# Side-chain preferences of a nanobody modelled against a TIGR02449 family protein

A glutamate lay at the heart of a helical site on the target, a TIGR02449 family protein from Enterococcaceae, its charged side chain set among leucine, valine and isoleucine. The binder was a 126-residue nanobody. All structures and outcomes described here were computational predictions, and none was measured in a laboratory.

Target sequence: MSRYELTELLSAKKSLESTLRKIEQAVLSLEEKQKNGKNLKSQITLSKERIKALTLAVELINAEIKKVS

Starting nanobody: EVQLVESGGGVVQPGGSLRLSCAASGFDFSKYQMHWVRQAPGKGPEWVSSINAIIGMTLYADSVKGRFTISRDNSKNTLYLQMNSLRPEDTALYYCARTRGGDSKAEIATGGADYSSQGTLVTVSS

Residues were numbered sequentially along each chain, not by an antibody scheme. At the start, that glutamate, target Glu24, was hydrogen-bonded to binder Asn52 and the backbone of binder Gly102. Beside it, the binder's Ile54, Ile55 and Met57 covered a patch that included target Val27, Leu28, Ile51 and Leu56. Each mutant was made from the running best and compared with it.

1. Lys105→Ser with Ala109→Gly ranked higher than the start and became the running best. Binder Lys105 had formed a salt bridge with target Glu59, whereas serine hydrogen-bonded to target Glu59 and Asn62, its backbone also engaging Glu59. Binder Ser104 gained hydrogen bonds to target Lys13 and Glu17, although salt bridges from binder Lys31 and Asp62 to target Glu32 and Lys66 were lost. Binder position 109 made no steady contact in either form. The smaller residues may have let the loop settle closer, but their effects were not separated.

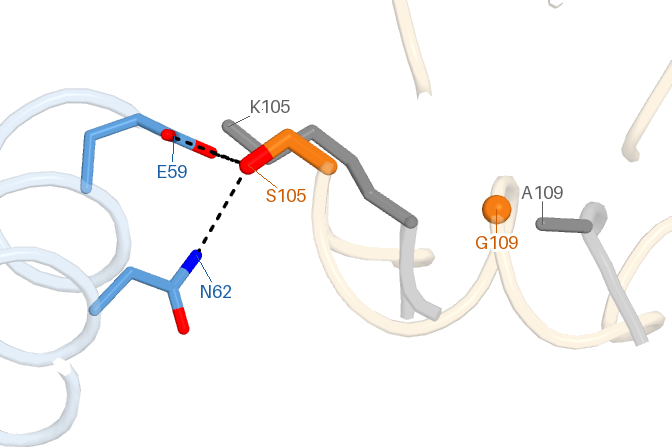
Lys105→Ser and Ala109→Gly with target Glu59 and Asn62, showing old side chains in gray, new ones in orange and target residues in blue. Throughout, dashed lines are the polar contacts of just the one model drawn; the text goes by what most predictions agree on, which may be fewer bonds.

2. Gly102→His was predicted to be harmless but no improvement, so glycine stayed. Histidine kept the backbone hydrogen bond to target Glu24, added another to target Arg21 and rested against target Leu20 and Thr55. The backbones of binder Gly101 and Ser105 meanwhile released target Arg21 and Glu59, which may have offset the gain.

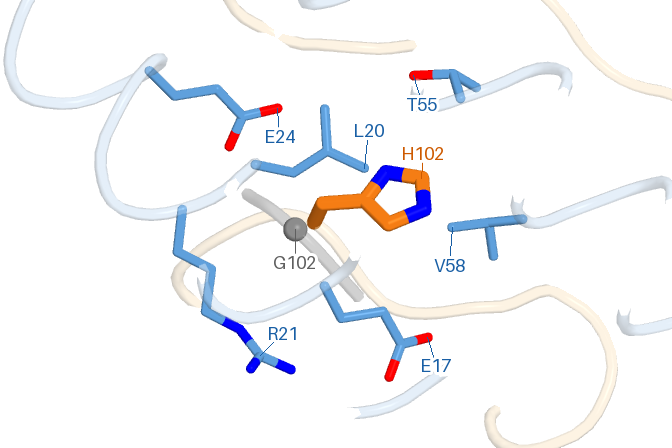
Gly102→His among target Leu20, Arg21, Glu24 and Thr55.

3. Arg100→Gly ranked far lower and was discarded. The arginine had only grazed target Glu24 and Gln25, yet the mutant could not be placed reliably on the target. Such slight contacts did not explain the result. Possibly the arginine supported the shape of the binder's long loop, which a further glycine would make more flexible.

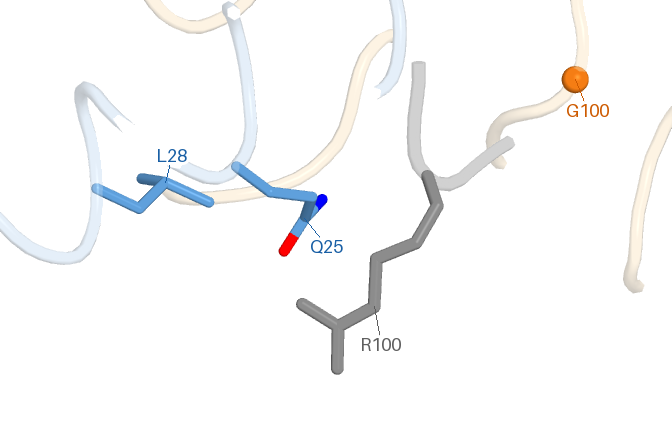
Arg100→Gly, laid onto the earlier design's pose, with target Gln25 and Leu28.

4. Ser104→Thr left the ranking about level and was not kept. Like serine, threonine offered a hydroxyl that hydrogen-bonded to target Lys13 and Glu17, and it also packed against both and against target Val58. Binder Gly101 lost its backbone bond to target Arg21. The shared hydroxyl seemed to matter more than the added methyl group.

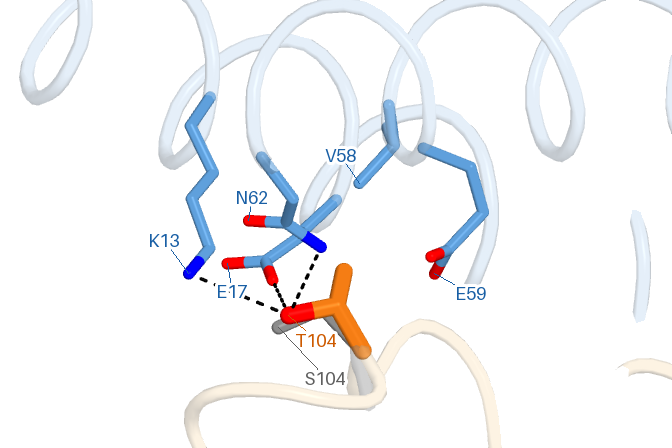
Ser104→Thr beside target Lys13, Glu17 and Val58.

5. Ser105→His was computed to be neutral, and serine remained. Histidine hydrogen-bonded to target Glu59 and lay against it, but lacked serine's backbone bond to that residue and its bond to target Asn62. The new packing may have compensated for the missing polar contacts.

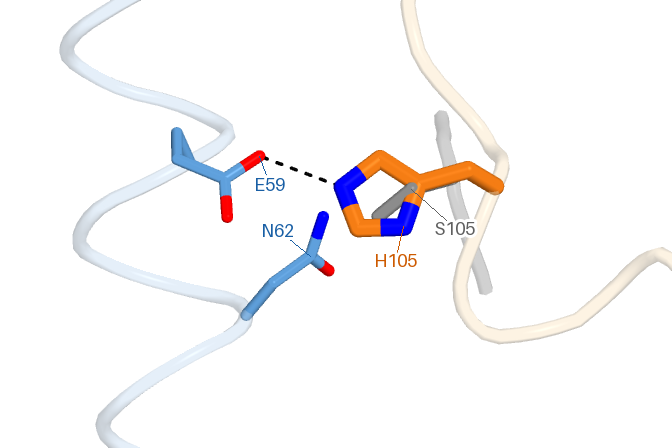
Ser105→His with target Glu59 and Asn62.

6. Gly101→Phe was predicted to be helpful and entered the running best. In place of glycine's backbone bond to target Arg21, the ring lay across target Arg21, Glu24, Gln25 and Leu28. Binder Gln33 gained a hydrogen bond to target Glu24 and binder Ala106 met target Asn62, while the backbone of binder Ser105 released target Glu59. Covering the leucine and the aliphatic stems of its polar neighbors plausibly supplied the benefit in this setting.

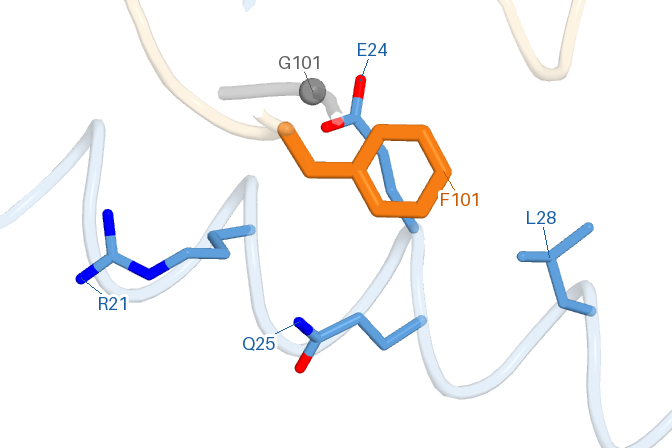
Gly101→Phe with target Arg21, Glu24, Gln25 and Leu28.

7. Together, Asn52→Leu, Phe101→Leu and Ala106→Asp were computed to be highly unfavorable and were dropped. The old residues had provided, respectively, a hydrogen bond to target Glu24, an aromatic cover near target Leu28 and contact with target Asn62. No dependable binding arrangement emerged for the mutant. A leucine side chain cannot replace asparagine as a hydrogen-bond donor, but no single mutation could be blamed.

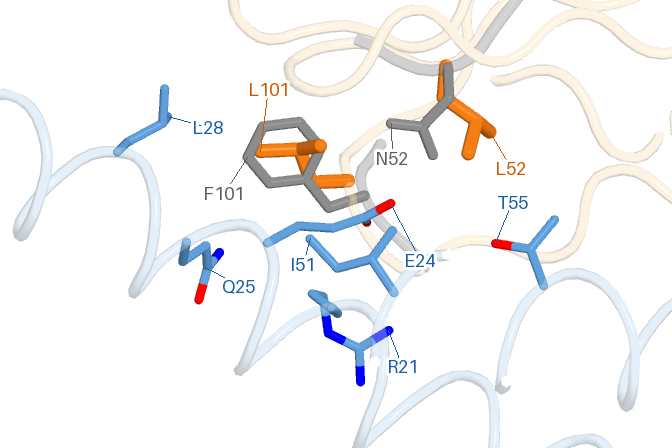
Phe101→Leu and Asn52→Leu, laid onto the earlier design's pose, with target Arg21, Glu24, Leu28 and Thr55.

8. Phe101→Gly with Gly102→Arg ranked lower, leaving the running best unchanged. The ring's packing and the backbone bond from binder position 102 to target Glu24 vanished, and neither new residue held a steady contact. Binder Gln33, Ser104 and Ser105 also lost hydrogen bonds to target Glu24, Asn62 and Glu59, respectively, suggesting a disturbance that spread beyond the mutated pair.

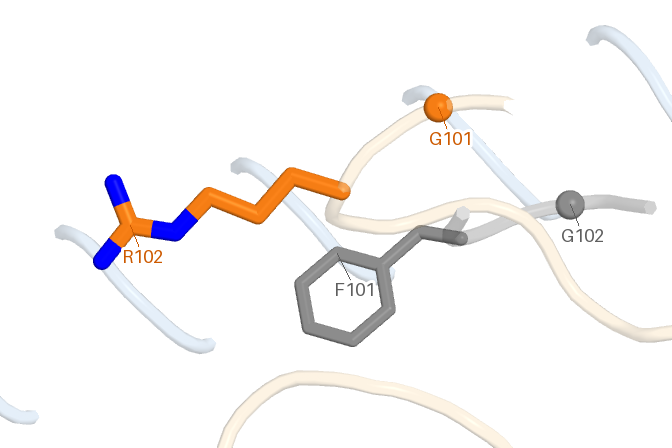
Gly102→Arg and Phe101→Gly, with the old binder laid onto the new pose and no target residue near enough to draw.

9. The mutant carrying Ser30→Asp, Gln33→Asn and Asn52→Leu ranked far lower and was set aside. Binder position 30 had no steady contact before or after. Binder positions 33 and 52 both gave up hydrogen bonds to target Glu24: the new asparagine only brushed it, and the leucine leaned on target Thr55. Binder Ser104 also lost a bond to target Glu17. Depriving the central carboxylate of polar partners was a likely cost, though the mutations were not isolated.

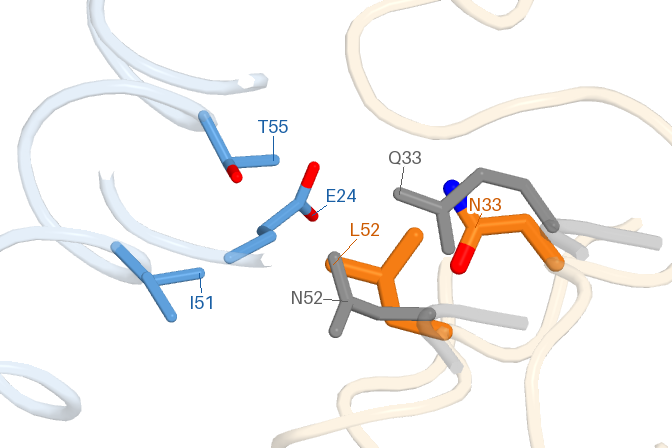
Asn52→Leu and Gln33→Asn with target Glu24, Ile51 and Thr55.

10. Ala106→Asp alone was predicted to be harmful and was not adopted. Alanine had rested on target Asn62, whereas aspartate formed a salt bridge with target Lys13 and approached the like charge of target Glu17. Binder Ser104 lost its hydrogen bond to target Asn62. In this arrangement, repulsion and the lost bond may have outweighed the salt bridge.

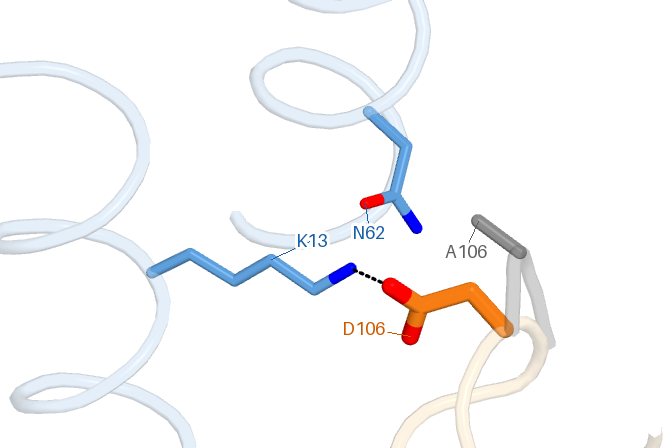
Ala106→Asp with target Lys13 and Asn62.

11. Ile54→His was computed to be strongly unfavorable, so isoleucine was retained. It had nestled among target Glu24, Val27, Leu28, Lys48 and Ile51, and with histidine the binder had no reliable placement. A flat, polar ring probably suited this largely aliphatic patch much less well than a branched hydrocarbon.

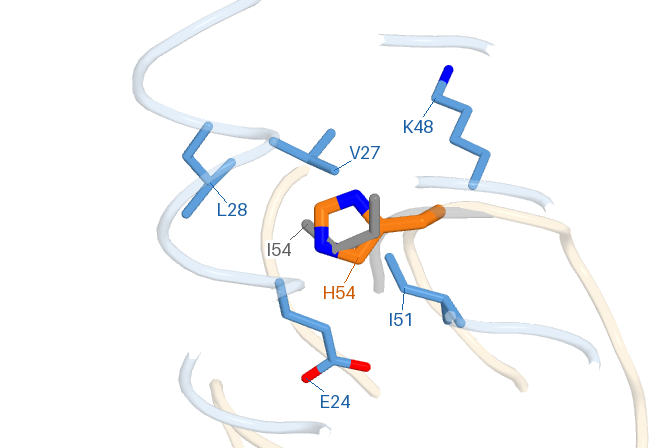
Ile54→His among target Glu24, Val27, Leu28, Lys48 and Ile51.

12. The mutant carrying Gln33→Asn, Phe101→Gly and Ala106→Asp ranked far higher and became the running best. Binder Asn33 kept the hydrogen bond to target Glu24, while the restored glycine gave up the ring's packing and only skimmed target Arg21 and Glu24. The aspartate now lay against target Asn62, as alanine had. Binder Lys31 regained its salt bridge with target Glu32, the backbone of binder Arg100 bonded to target Gln25, and binder Ser104 packed against target Glu17. Each mutation had earlier appeared in a lower-ranking mutant, so the benefit seemed to depend on the combination, perhaps through a different seating of the loop.

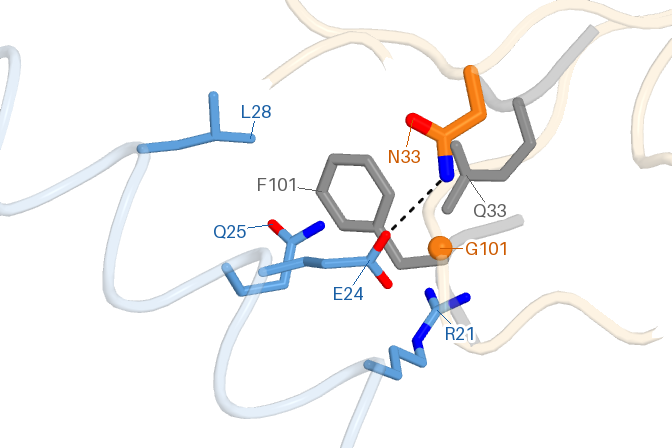
Phe101→Gly and Gln33→Asn with target Arg21, Glu24, Gln25 and Leu28.

13. Arg100→Gln, Gly101→Phe and Asp103→Thr were jointly predicted to be very harmful and were rejected. Phenylalanine again covered target Arg21, Glu24, Gln25 and Leu28, but binder position 100 lost its backbone bond to target Gln25, and position 103 its faint contact with target Leu20 and Val58. Binder Lys31 lost its salt bridge, Asn33 its bond to target Glu24, and Ser104 its packing against target Glu17. The ring apparently could not make up for these losses.

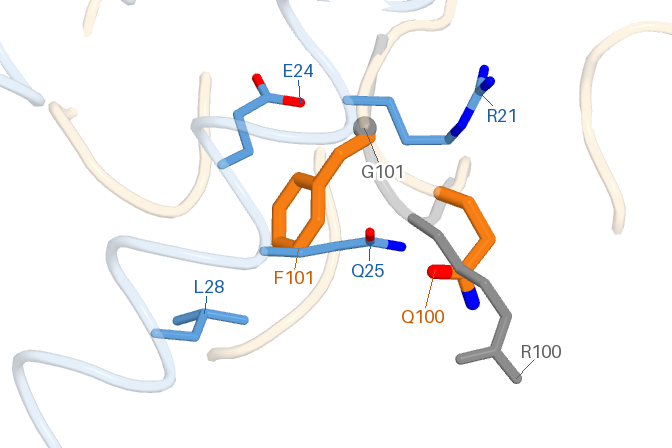
Gly101→Phe and Arg100→Gln with target Arg21, Glu24, Gln25 and Leu28.

14. Ile55→Val with Gly102→Tyr ranked far lower, and neither was kept. Valine touched the same target residues as isoleucine: Lys48, Ile51 and Lys52. Tyrosine preserved the backbone bond to target Glu24, added bonds to target Arg21 and Glu59, and packed against target Glu17, Leu20 and Val58. Binder Asp103 and Glu107 gained salt bridges with target Arg21. However, binder Arg100 released target Gln25, and binder Ser104 lost its packing against target Glu17 and its bond to target Asn62. These mixed changes did not readily explain so large a fall.

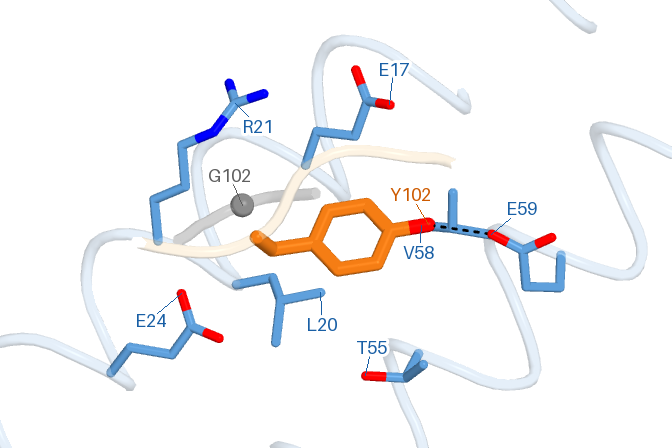
Gly102→Tyr among target Glu17, Leu20, Arg21, Glu24, Val58 and Glu59.

15. Pairing Lys31→Trp with Ile55→Gln was computed to be highly unfavorable, and the running best stood. The lysine had lain against target Leu28 and paired with target Glu32, while the isoleucine had contacted target Lys48, Ile51 and Lys52. The mutant yielded no trustworthy complex. Removal of the positive charge, a polar amide on a nonpolar surface, or both could have been responsible.

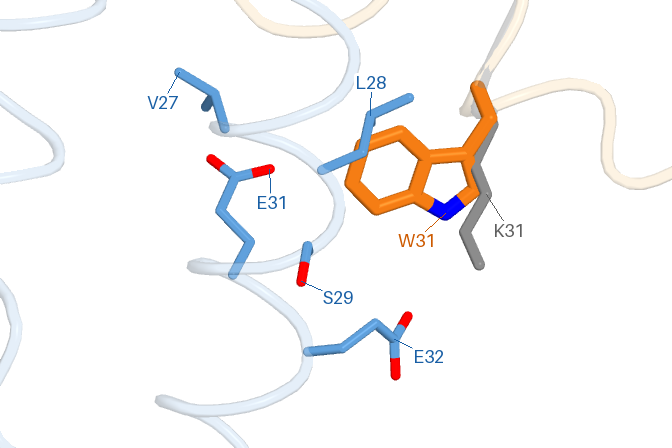
Lys31→Trp, laid onto the earlier design's pose, with target Leu28, Glu31 and Glu32.

16. The combination of Gly102→Lys, Ser105→Leu and Asp106→Trp ranked far lower and went no further. Lysine packed against target Leu20 and Arg21 but lacked glycine's backbone bond to target Glu24. Leucine abandoned serine's bonds to target Glu59 and Asn62, and tryptophan made only glancing contact with target Lys13 and Asn62. Although binder Leu59 gained contact with target Thr55, binder Lys31, Arg100 and Ser104 lost their links to target Glu32, Gln25 and Asn62. Together, the larger side chains probably disrupted the loop's polar network.

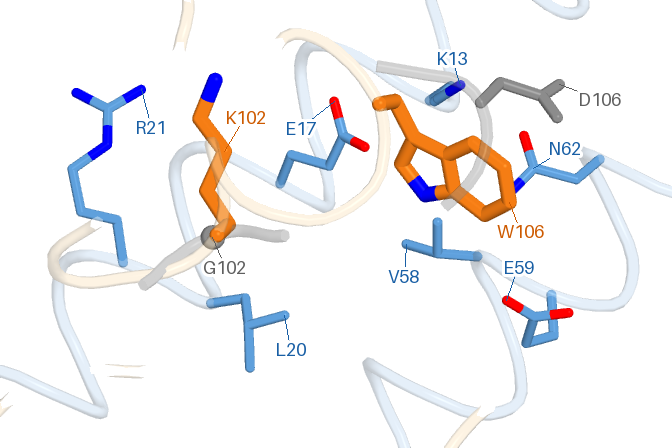
Gly102→Lys and Asp106→Trp with target Lys13, Leu20, Arg21 and Asn62.

17. Arg100→Gln with Gly101→Phe was predicted to be very harmful and was not carried forward. As in mutant 13, the ring spanned target Arg21 to Leu28, while the backbone bond to target Gln25, the salt bridge to target Glu32 and the packing against target Glu17 disappeared. The mutation at binder position 103 was thus unnecessary for a large fall. Mutant 3 cast suspicion on the loss of arginine, although phenylalanine might also have suited this background poorly.

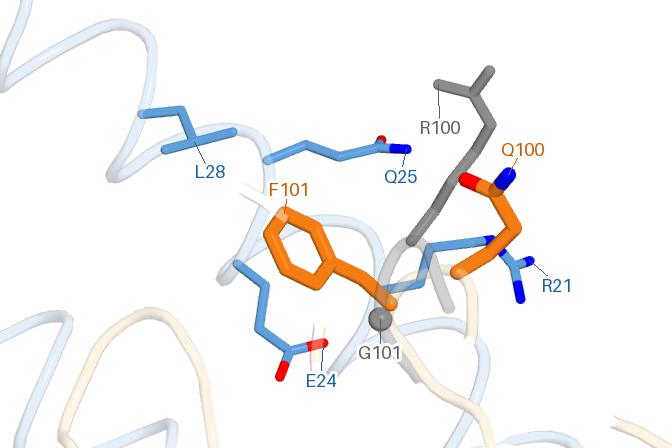
Gly101→Phe and Arg100→Gln beside target Arg21, Glu24, Gln25 and Leu28.

18. Gly101→Asp ranked far lower and was discarded. Glycine had lightly touched target Arg21 and Glu24, whereas aspartate found no steady partner and the binder shifted on the target. Binder Arg100, Gly102 and Ser104 lost hydrogen bonds to target Gln25, Glu24 and Asn62, respectively. Since phenylalanine had fitted here, repulsion from target Glu24 seemed a likelier cause than size.

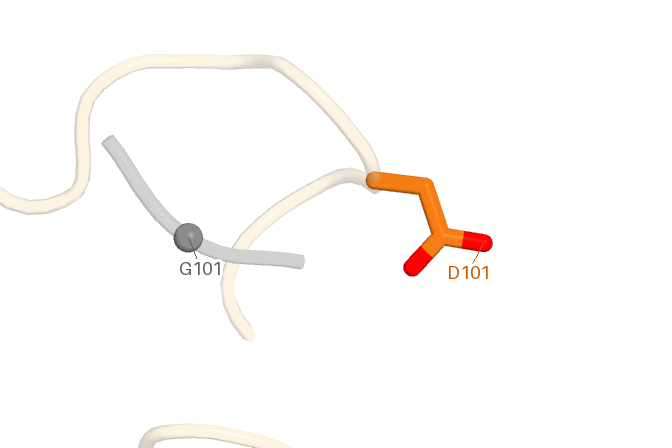
Gly101→Asp, with the old binder laid onto the new pose and no target residue near enough to draw.

The best design overall was mutant 12, which ranked far higher than the start and had a confidently predicted interface. It differed from the start by Gln33→Asn, Lys105→Ser, Ala106→Asp and Ala109→Gly.

Final nanobody: EVQLVESGGGVVQPGGSLRLSCAASGFDFSKYNMHWVRQAPGKGPEWVSSINAIIGMTLYADSVKGRFTISRDNSKNTLYLQMNSLRPEDTALYYCARTRGGDSSDEIGTGGADYSSQGTLVTVSS

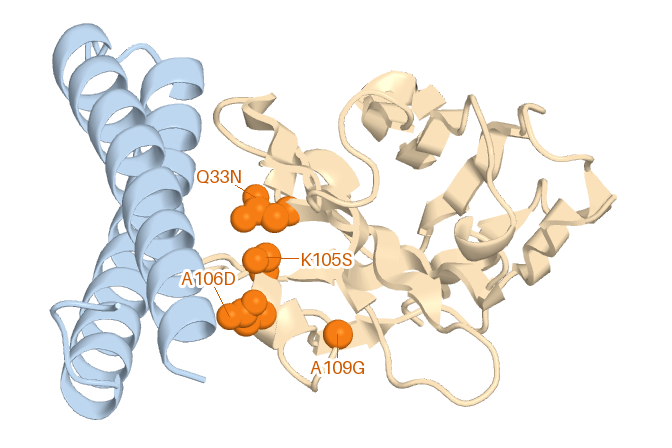
The whole final complex, with the target in pale blue, the binder in pale orange and side chains that differ from the start as orange spheres.

The predictions favored a binder that surrounded target Glu24 with hydrogen-bond donors, here the amides of Asn33 and Asn52 and the backbone of Gly102. Next to these, they favored an aliphatic side chain at binder position 54, accompanied by nonpolar residues at 55 and 57, though 55 was never varied alone and 57 never at all. The best design also set binder Lys31 against target Glu32 and kept Arg100, whose replacement always accompanied a large fall. Toward target Lys13, Glu17, Glu59 and Asn62, the preference was for hydrogen-bonding side chains: serine or threonine at binder position 104, and serine or histidine at 105.

Other preferences depended on context. Binder Phe101 helped alongside Gln33 and Ala106, but Gly101 with Asn33 and Asp106 ranked far higher, even though Asp106 alone had been unfavorable. Histidine was tolerated at binder position 102, while arginine, tyrosine and lysine appeared there only in lower-ranking combinations. The predictions argued against histidine at binder position 54, aspartate at 101 and, less directly, leucine at 52, and against extra packing gained at the expense of the polar network around target Glu24, Gln25 and Asn62.